Mutating a minibinder against a Hyphomicrobiales Tat pathway signal sequence domain protein

The target was a Tat pathway signal sequence domain protein from Hyphomicrobiales.

Target sequence: MLAGFALVAPTGALAKGDLGLELNKLETAGAACQAYFLINEKAGKPLQSLKADLIIFGKDGGIAKRLIAELGPVRMNKTSVKIFAIDVACADIAGVLLNDVASCAPDAAPEACLDRLSLSSRLDIRFYK

Starting binder sequence: GEVVEVEVKFEKLSENEYIFYAANITDDGTIYLQFDYDEEEKDIYLSASYQPKSKGSEERLEEIAEELLEEYLEEFKEIIRRLR

Co-folded model of the target and the binder:
């Protein structure tokens, strides 16, 4: 009985890819691009804060913008929408890199939260880590 | 410093969920504030995100965001009251 509780499998190893982050839509707003991200939590593991360091690449392959995106609160068993008006025309965005997790709260290391994130895109724009 | 509001959006996402979004440009970068209202639980959630212009800018952006947050939160609450 107690042996089952003593077999501590690190939850982080079993949590890989359980938090979906989808680049869902880009919408022109004047000279800027309004980006819609969906955060899909289905593992029952909420987060108060999840700050992602995002790098926006331009068509020339260079870094166009850098965004520190607060994706939290990540609510348990819920899809949430986060909106960012990126000061780059939508047509000029070639890719989005999740460069790092800047912070992940509570009680989680940034690297563990990075492992939880499974990225996808509904657009012809690559969204990757 | 100078703070220029460049976008404000109120949007109904679903039967019970509303979003208020505001973007402000400052000398230190861009501040994004988002409020989510869950009508069923009567809870407001806040997220603040930043596009800094330089490596040291995030702390100053956070200070500015705190000032903006108070005014936007009251605006959002007023909008929510009128929906009822």
């Amino acid at each position: 009985m107690l042996a089952g509780f003593a077999l501590v499998a690190p939850t982080g190893a079993l949590a890989k890819g359980d938090l979906g982050l989808e680049l869902n839509k880009l919408e022109t707003a004047g000279a800027a691009c309004q980006a819609y991200f969906l955060i899909n939590e289905k593992a029952g593991k909420p987060l108060q804060s999840l700050k992602a360091d995002l790098i926006i690449f331009g068509k020339d392959g260079g870094i166009a913008k850098r965004l520190i995106a607060e994706l939290g609160p990540v609510r348990m068993n819920k899809t949430s929408v986060k909106i960012f008006a990126i000061d780059v025309a939508c047509a000029d965005i070639a890719g989005v890199l999740l460069n790092d997790v800047a912070s992940c709260a509570p009680d989680a290391a940034p690297e563990a939260c990075l492992d939880r994130l499974s990225l996808s895109s509904r657009l012809d724009i690559r969204f990757y880590k | 410093g100078e703070v220029v509001e460049v976008e404000v959006k109120f949007e109904k996402l679903s039967e019970n969920e509303y979003i208020f979004y505001a973007a402000n440009i400052t000398d230190d970068g861009t501040i994004y504030l988002q409020f989510d209202y869950d009508e069923e639980e009567k809870d407001i959630y806040l997220s603040a995100s930043y596009q800094p212009k330089s490596k040291g800018s995030e702390e100053r952006l956070e200070e500015i965001a705190e000032e903006l947050l108070e005014e936007y939160l009251e605006e959002f609450k007023e909008i929510i009251r009128r929906l009822r």

All structures and binding outcomes here were predicted by computation, and none was measured.

For the first candidate, Q51->L, predicted affinity declined. Q51, on the binder's fourth strand, had rested against target K65, whereas leucine lay against target L67. Binder E17 also gained a salt bridge with target R75. Pairing two leucines looked reasonable, and these contacts did not explain the decline. The starting design remained the current lead.

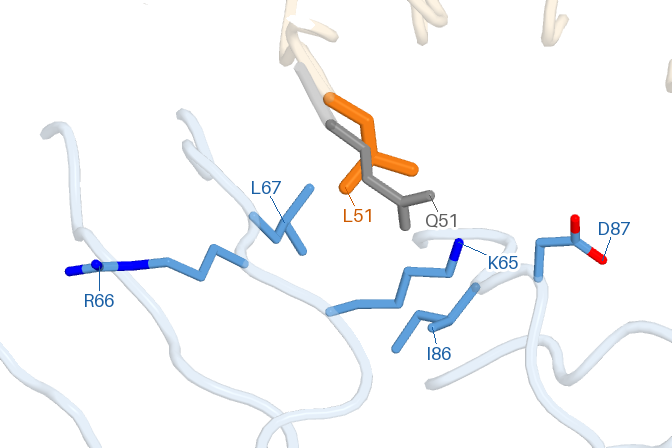
Q51->L near target K65, L67 and I86, with the old side chain in gray, the new one in orange and target residues in blue. Here and below, any dashes link polar atoms that lie close in one sampled model; the description keeps to bonds found in a majority of the models.

Once Y45->W was made, binding was expected to decrease relative to the current lead. Both rings, on the fourth strand, lay against target P73 and R75. Tryptophan reached no new partner, so its extra bulk may simply have fitted less well. Y45 was kept.

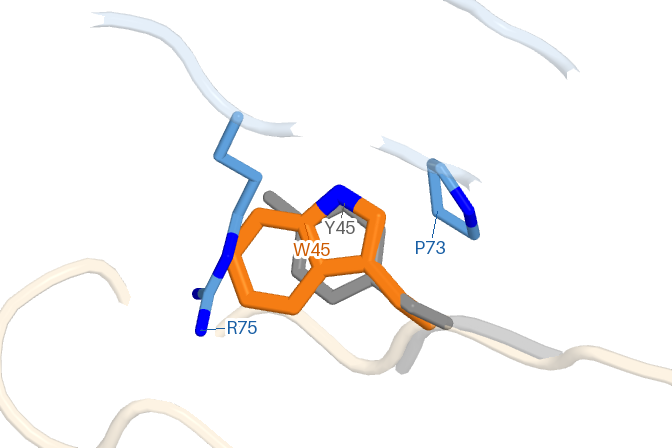
Y45->W beside target P73 and R75.

The pair S47->T and S49->T was likely a large setback, and the binder could no longer be placed reliably on the target. On the fourth strand, S47 had touched target E70 and hydrogen bonded to target K82, while S49 had nestled against target A69 and F84 and bonded to the backbone of E70. Threonine keeps the hydroxyl but adds a methyl group, which may have crowded this patch. Neither mutation could be blamed alone, and both were dropped.

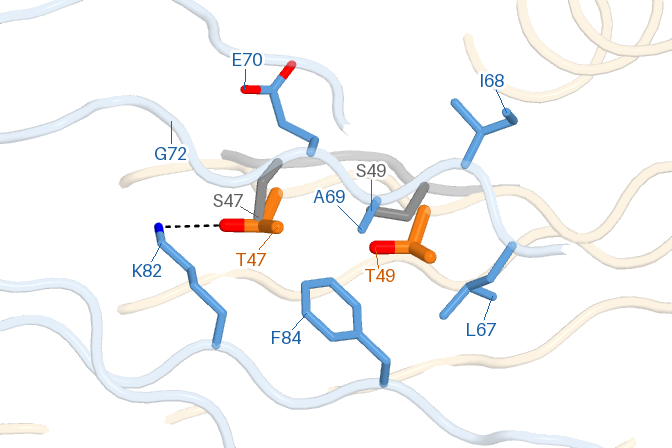
S47->T and S49->T with target A69, E70, K82 and F84.

As a result of S49->V and E62->K, much of the predicted affinity was lost, and no dependable complex emerged. Valine put a branched group beside target A69 and F84, with no hydroxyl for the backbone of target E70. E62, on the binder's first helix, had only grazed target K51, but a lysine there could have repelled it. Either change might have contributed, and neither was kept.

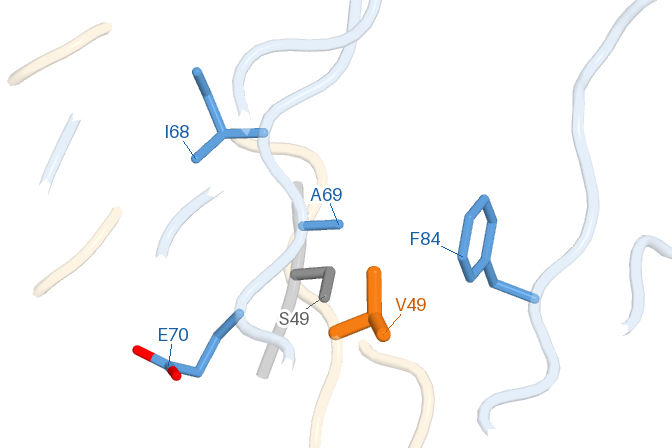
S49->V with target I68, A69, E70 and F84.

Modelled binding after Y21->K was far weaker, with the binder's position left uncertain. The tyrosine, on the second strand, had covered target I83 and A85 and hydrogen bonded to the backbone of A85. A flexible, charged lysine was probably a poor substitute for a ring on that nonpolar surface, and the current lead stood.

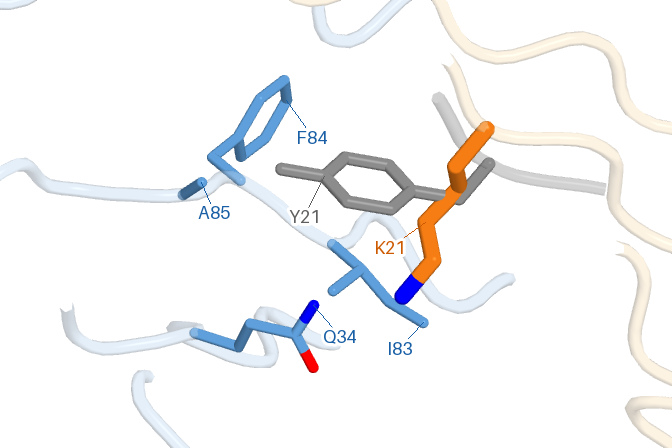
Y21->K facing target I83, F84 and A85.

The computed result for Y32->E was much weaker binding, without a trustworthy bound structure. Y32, on the third strand, had leaned on target L67, F84 and A85 and bonded to the backbone of A85. Burying a carboxylate among such hydrophobic residues is costly, which plausibly explained the loss. The mutation was discarded.

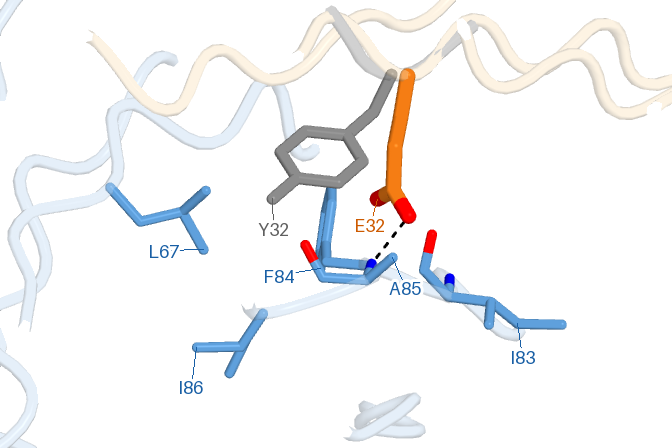
Y32->E among target L67, F84 and A85.

For the candidate with Y32->L and E39->D, predicted affinity improved. Leucine stayed against target F84 and A85 but gave up the tyrosine's contact with target L67 and its hydrogen bond to the A85 backbone. Binder Q51 took over both roles, while binder S47 lost its bond to target K82. Position 39, in a binder loop, had no lasting target contact with either side chain. That suggested the smaller hydrophobic residue at 32 mattered more, although it was not tested alone. This candidate became the current lead.

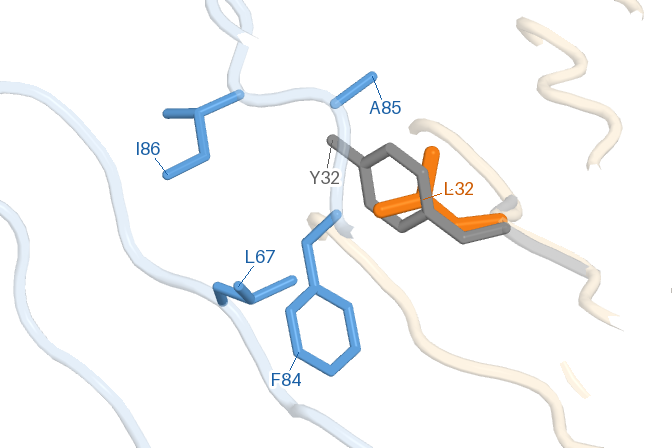
Y32->L with target L67, F84, A85 and I86.

With E17->K in place, binding was expected to fall far below that of the current lead, and the prediction did not settle on a complex. E17, on the second strand, had formed a salt bridge with target K78, and target R75 was nearby. Reversing the charge presumably turned attraction into repulsion, and the glutamate stayed.

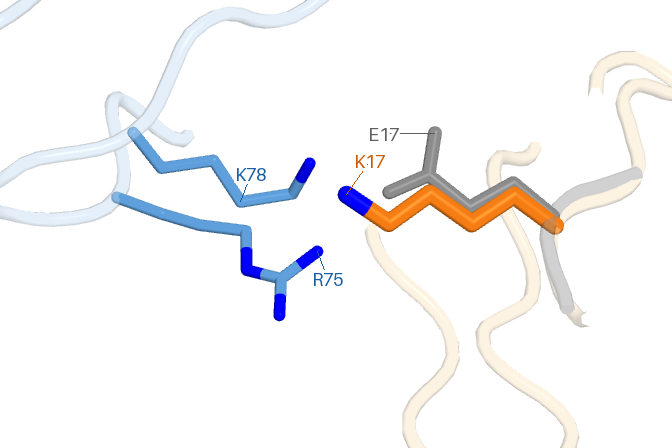
E17->K laid onto the earlier design's pose, near target R75 and K78.

E7->L was likely an improvement. On the first strand, the glutamate had hydrogen bonded to target Q34, and leucine rested against that same residue. An exposed hydrogen bond competes with water and often adds little, so a nonpolar contact may have been worth more here. L7 was carried forward in the new current lead.

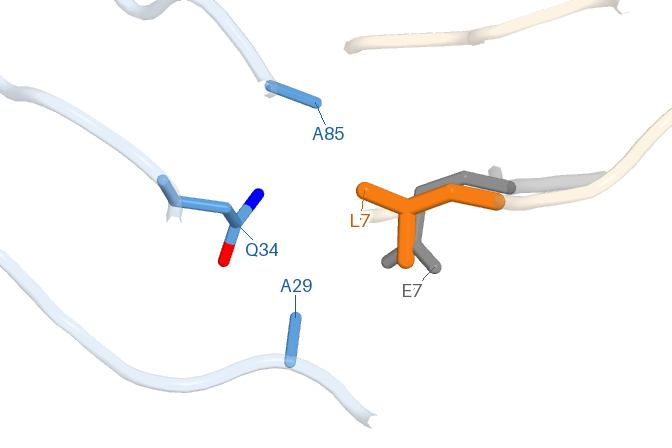
E7->L beside target A29, Q34 and A85.

As a result of L46->V, predicted affinity was lost. L46, on the fourth strand, had only brushed target G72 and P73, and valine brushed P73 alone. Elsewhere, binder L7 lost its contact with target Q34 and binder E62 lost a salt bridge with target K51, although binder E17 gained one with target R75. The shorter side chain may have acted indirectly, by altering how the binder sat. L46 was retained.

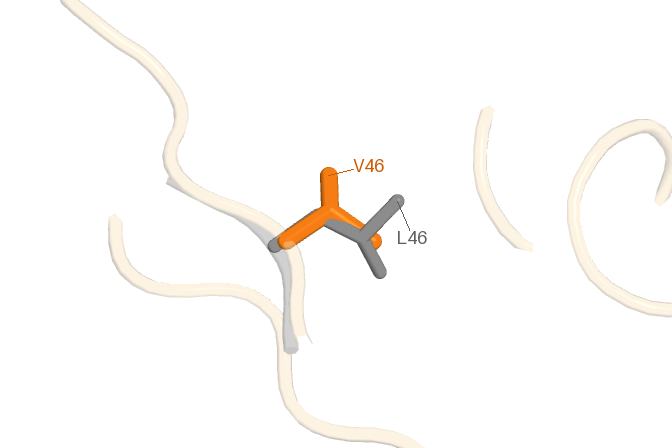
L46->V, with no target residue close enough to be drawn.

Predicted binding after S49->A was far weaker, and no convincing bound arrangement was found. This candidate isolated position 49 and removed only the hydroxyl. Crowding against target A69 and F84 could hardly explain a loss with a smaller residue, so the hydrogen bond to the backbone of target E70 was probably important. The serine stayed.

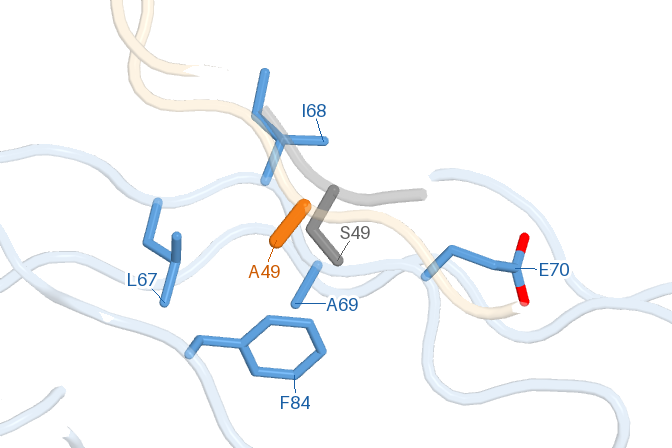
S49->A with target A69, E70 and F84.

For E11->L with Q51->L, the computation gave tighter binding. On the first strand, E11 had hydrogen bonded to target Y36, whereas L11 only skimmed target Y36 and I83. L51 gave up the glutamine's bond to the backbone of target A85, kept the contact with target L67 and reached target I86, a good hydrophobic match. Binder E17 gained a salt bridge with target R75. Lost were the contacts of binder L7 with target Q34 and binder I19 with target I83, along with binder K9's bond to target Y36.

Q51->L alone had fared worse in the starting design. The smaller residue now at binder position 32 may have let L51 reach further, or the benefit may have come from L11. Both mutations went into the current lead.

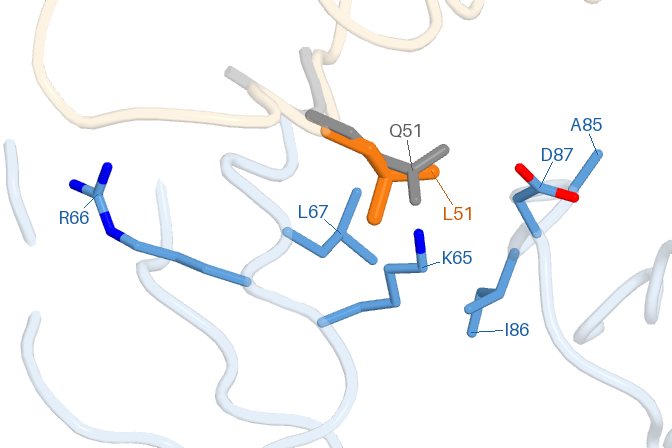
Q51->L with target L67, A85 and I86.

For the candidate with S49->T and Y50->F, predicted affinity declined sharply. T49 still bonded to the backbone of target E70 and touched target F84, but no longer met target A69. Y50 had shared a backbone-to-backbone hydrogen bond with target I68, while F50 made no persistent contact. Binder S47, L32 and E17 lost their links to target E70, A85 and R75, respectively, although binder L7 and K9 regained theirs to target Q34 and Y36. Phenylalanine has the same backbone as tyrosine, so the missing bond suggested that the fourth strand had shifted, perhaps pushed by threonine's methyl group. Neither mutation was kept.

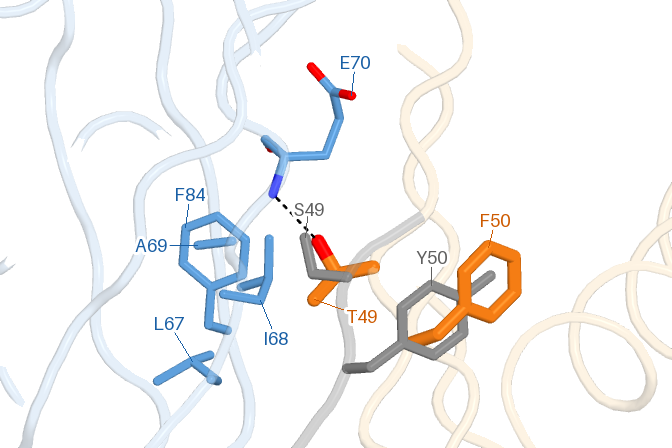
S49->T and Y50->F along target I68, A69, E70 and F84.

Once L32->Y and S49->T were combined, binding was expected to decrease greatly, and the binder had no well-defined position. The first mutation put the original tyrosine back where leucine had touched target F84 and A85, now with L51 present. The second again enlarged the serine beside target A69 and E70. Their effects could not be separated, but every candidate that replaced S49 had fared far worse. The current lead was unchanged.

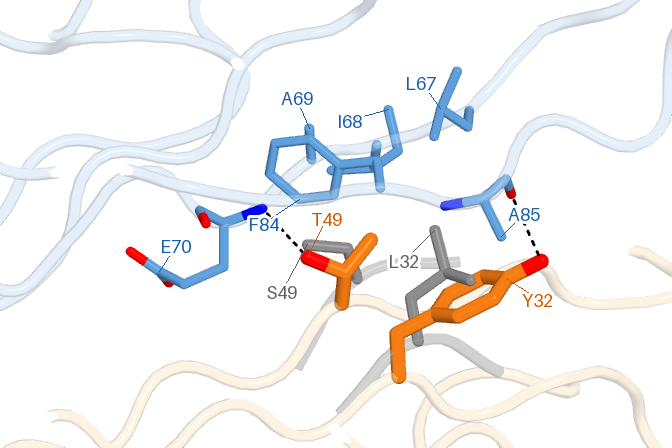
L32->Y and S49->T with target L67, A69, E70, F84 and A85.

D36->P with Y45->F was likely a major setback, leaving no reliable model of the complex. D36, on the third strand, had formed a salt bridge with target K82. Proline removed that charge and, lacking a backbone NH, could also have disrupted the binder's sheet. Phenylalanine preserved the ring that had met target P73 and R75, so proline seemed the likelier cause, though this was not isolated. Both were dropped.

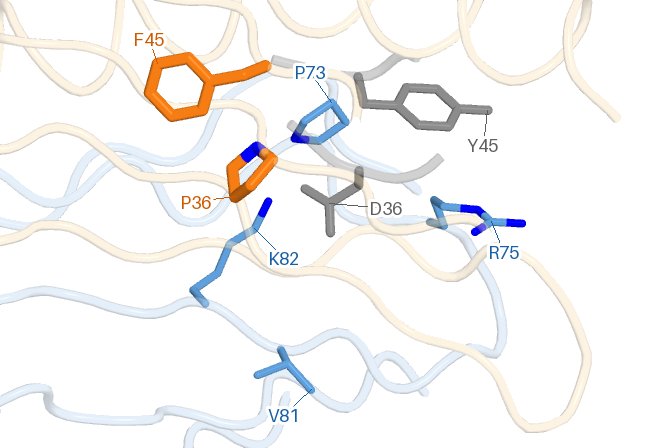
D36->P and Y45->F laid onto the earlier design's pose, near target P73, R75 and K82.

Modelled binding after A48->V was about the same. Either side chain at this fourth-strand position made only glancing contact with target E70, so the added bulk apparently had little to act on. Binder E17 lost its salt bridge to target R75 and binder D38 stopped resting against that arginine, with no clear net cost. The current lead kept A48.

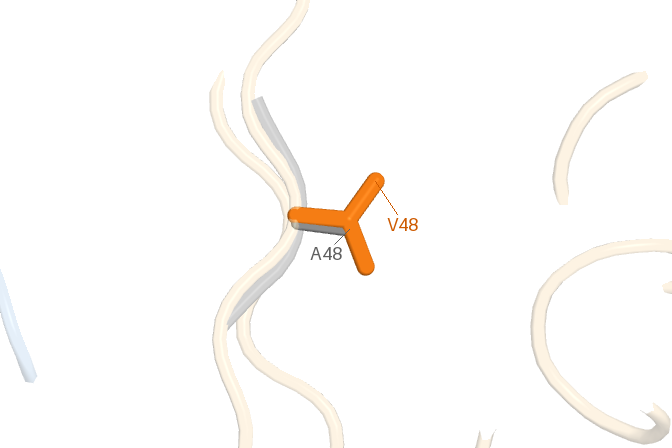
A48->V, with no target residue near enough to be shown.

The computed result for Y21->H was tighter binding. In the current lead, tyrosine had lain across target I83, F84 and A85 and bonded to the backbone of A85. Histidine stayed against I83 and F84 and bonded to the backbone of I83 instead. Unlike the earlier lysine, it offered a flat, mostly uncharged ring, and its shorter reach may have suited this target strand better than tyrosine's. This candidate became the current lead.

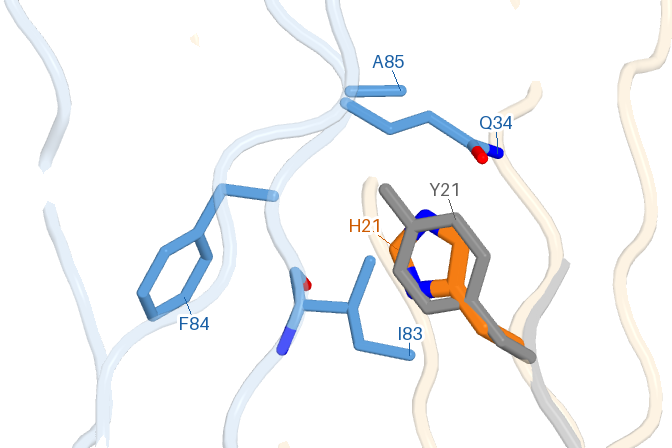
Y21->H facing target I83, F84 and A85.

As a result of L11->Q and Q34->M, a great deal of predicted affinity was lost, and the bound arrangement became uncertain. Binder Q34, on the third strand, had hydrogen bonded to the backbone of target V81 and I83 while lying against target K82. Methionine is similar in size but has no amide to make those bonds. L11 had been only lightly in touch with target Y36 and I83, so position 34 was the more plausible cause, although the pair left that open. Neither mutation was kept.

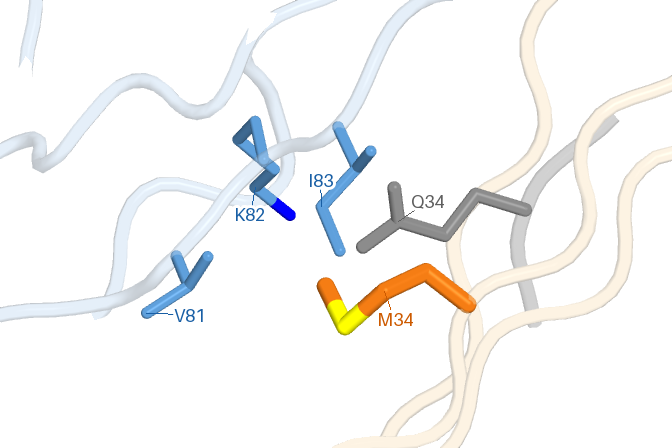
Q34->M beside target V81, K82 and I83.

The best design overall was the one reached with Y21->H, which also carried E7->L, E11->L, Y32->L, E39->D and Q51->L. It was predicted to bind far better than the starting design, and its interface was modelled with confidence.

Final binder sequence: GEVVEVLVKFLKLSENEYIFHAANITDDGTILLQFDYDDEEKDIYLSASYLPKSKGSEERLEEIAEELLEEYLEEFKEIIRRLR

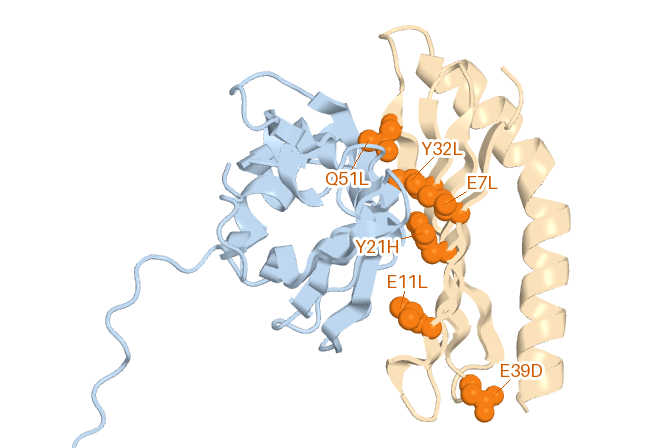
The whole final complex, with the target in pale blue, the binder in pale orange and the side chains that differ from the start as orange spheres.

Taken together, the predictions favored a binder sheet that hydrogen bonded to the backbone of the target's strands. Binder S49 met target E70, binder Q34 met target V81 and I83, and the backbone of binder Y50 paired with target I68. The evidence was firmest for position 49, which seemed to need both a hydroxyl and a small size. At binder position 21 they favored a ring able to hydrogen bond, with histidine ahead of tyrosine.

Around those bonds, the predictions favored leucines at binder positions 32 and 51 over target L67, F84, A85 and I86, though each arrived with another mutation, and leucine over glutamate at position 7. The target's basic residues were met by acids, with binder E17 at target K78 and R75, binder D36 at target K82, and binder D38 and E41 at target R75. Of these acids, only E17 was tested alone.

The predictions argued against lysine at binder position 17, a full charge at 21 or 32, tryptophan at 45, valine at 46 and every replacement tried at 49. With less certainty, they also argued against putting proline at 36 or giving up the amide at 34.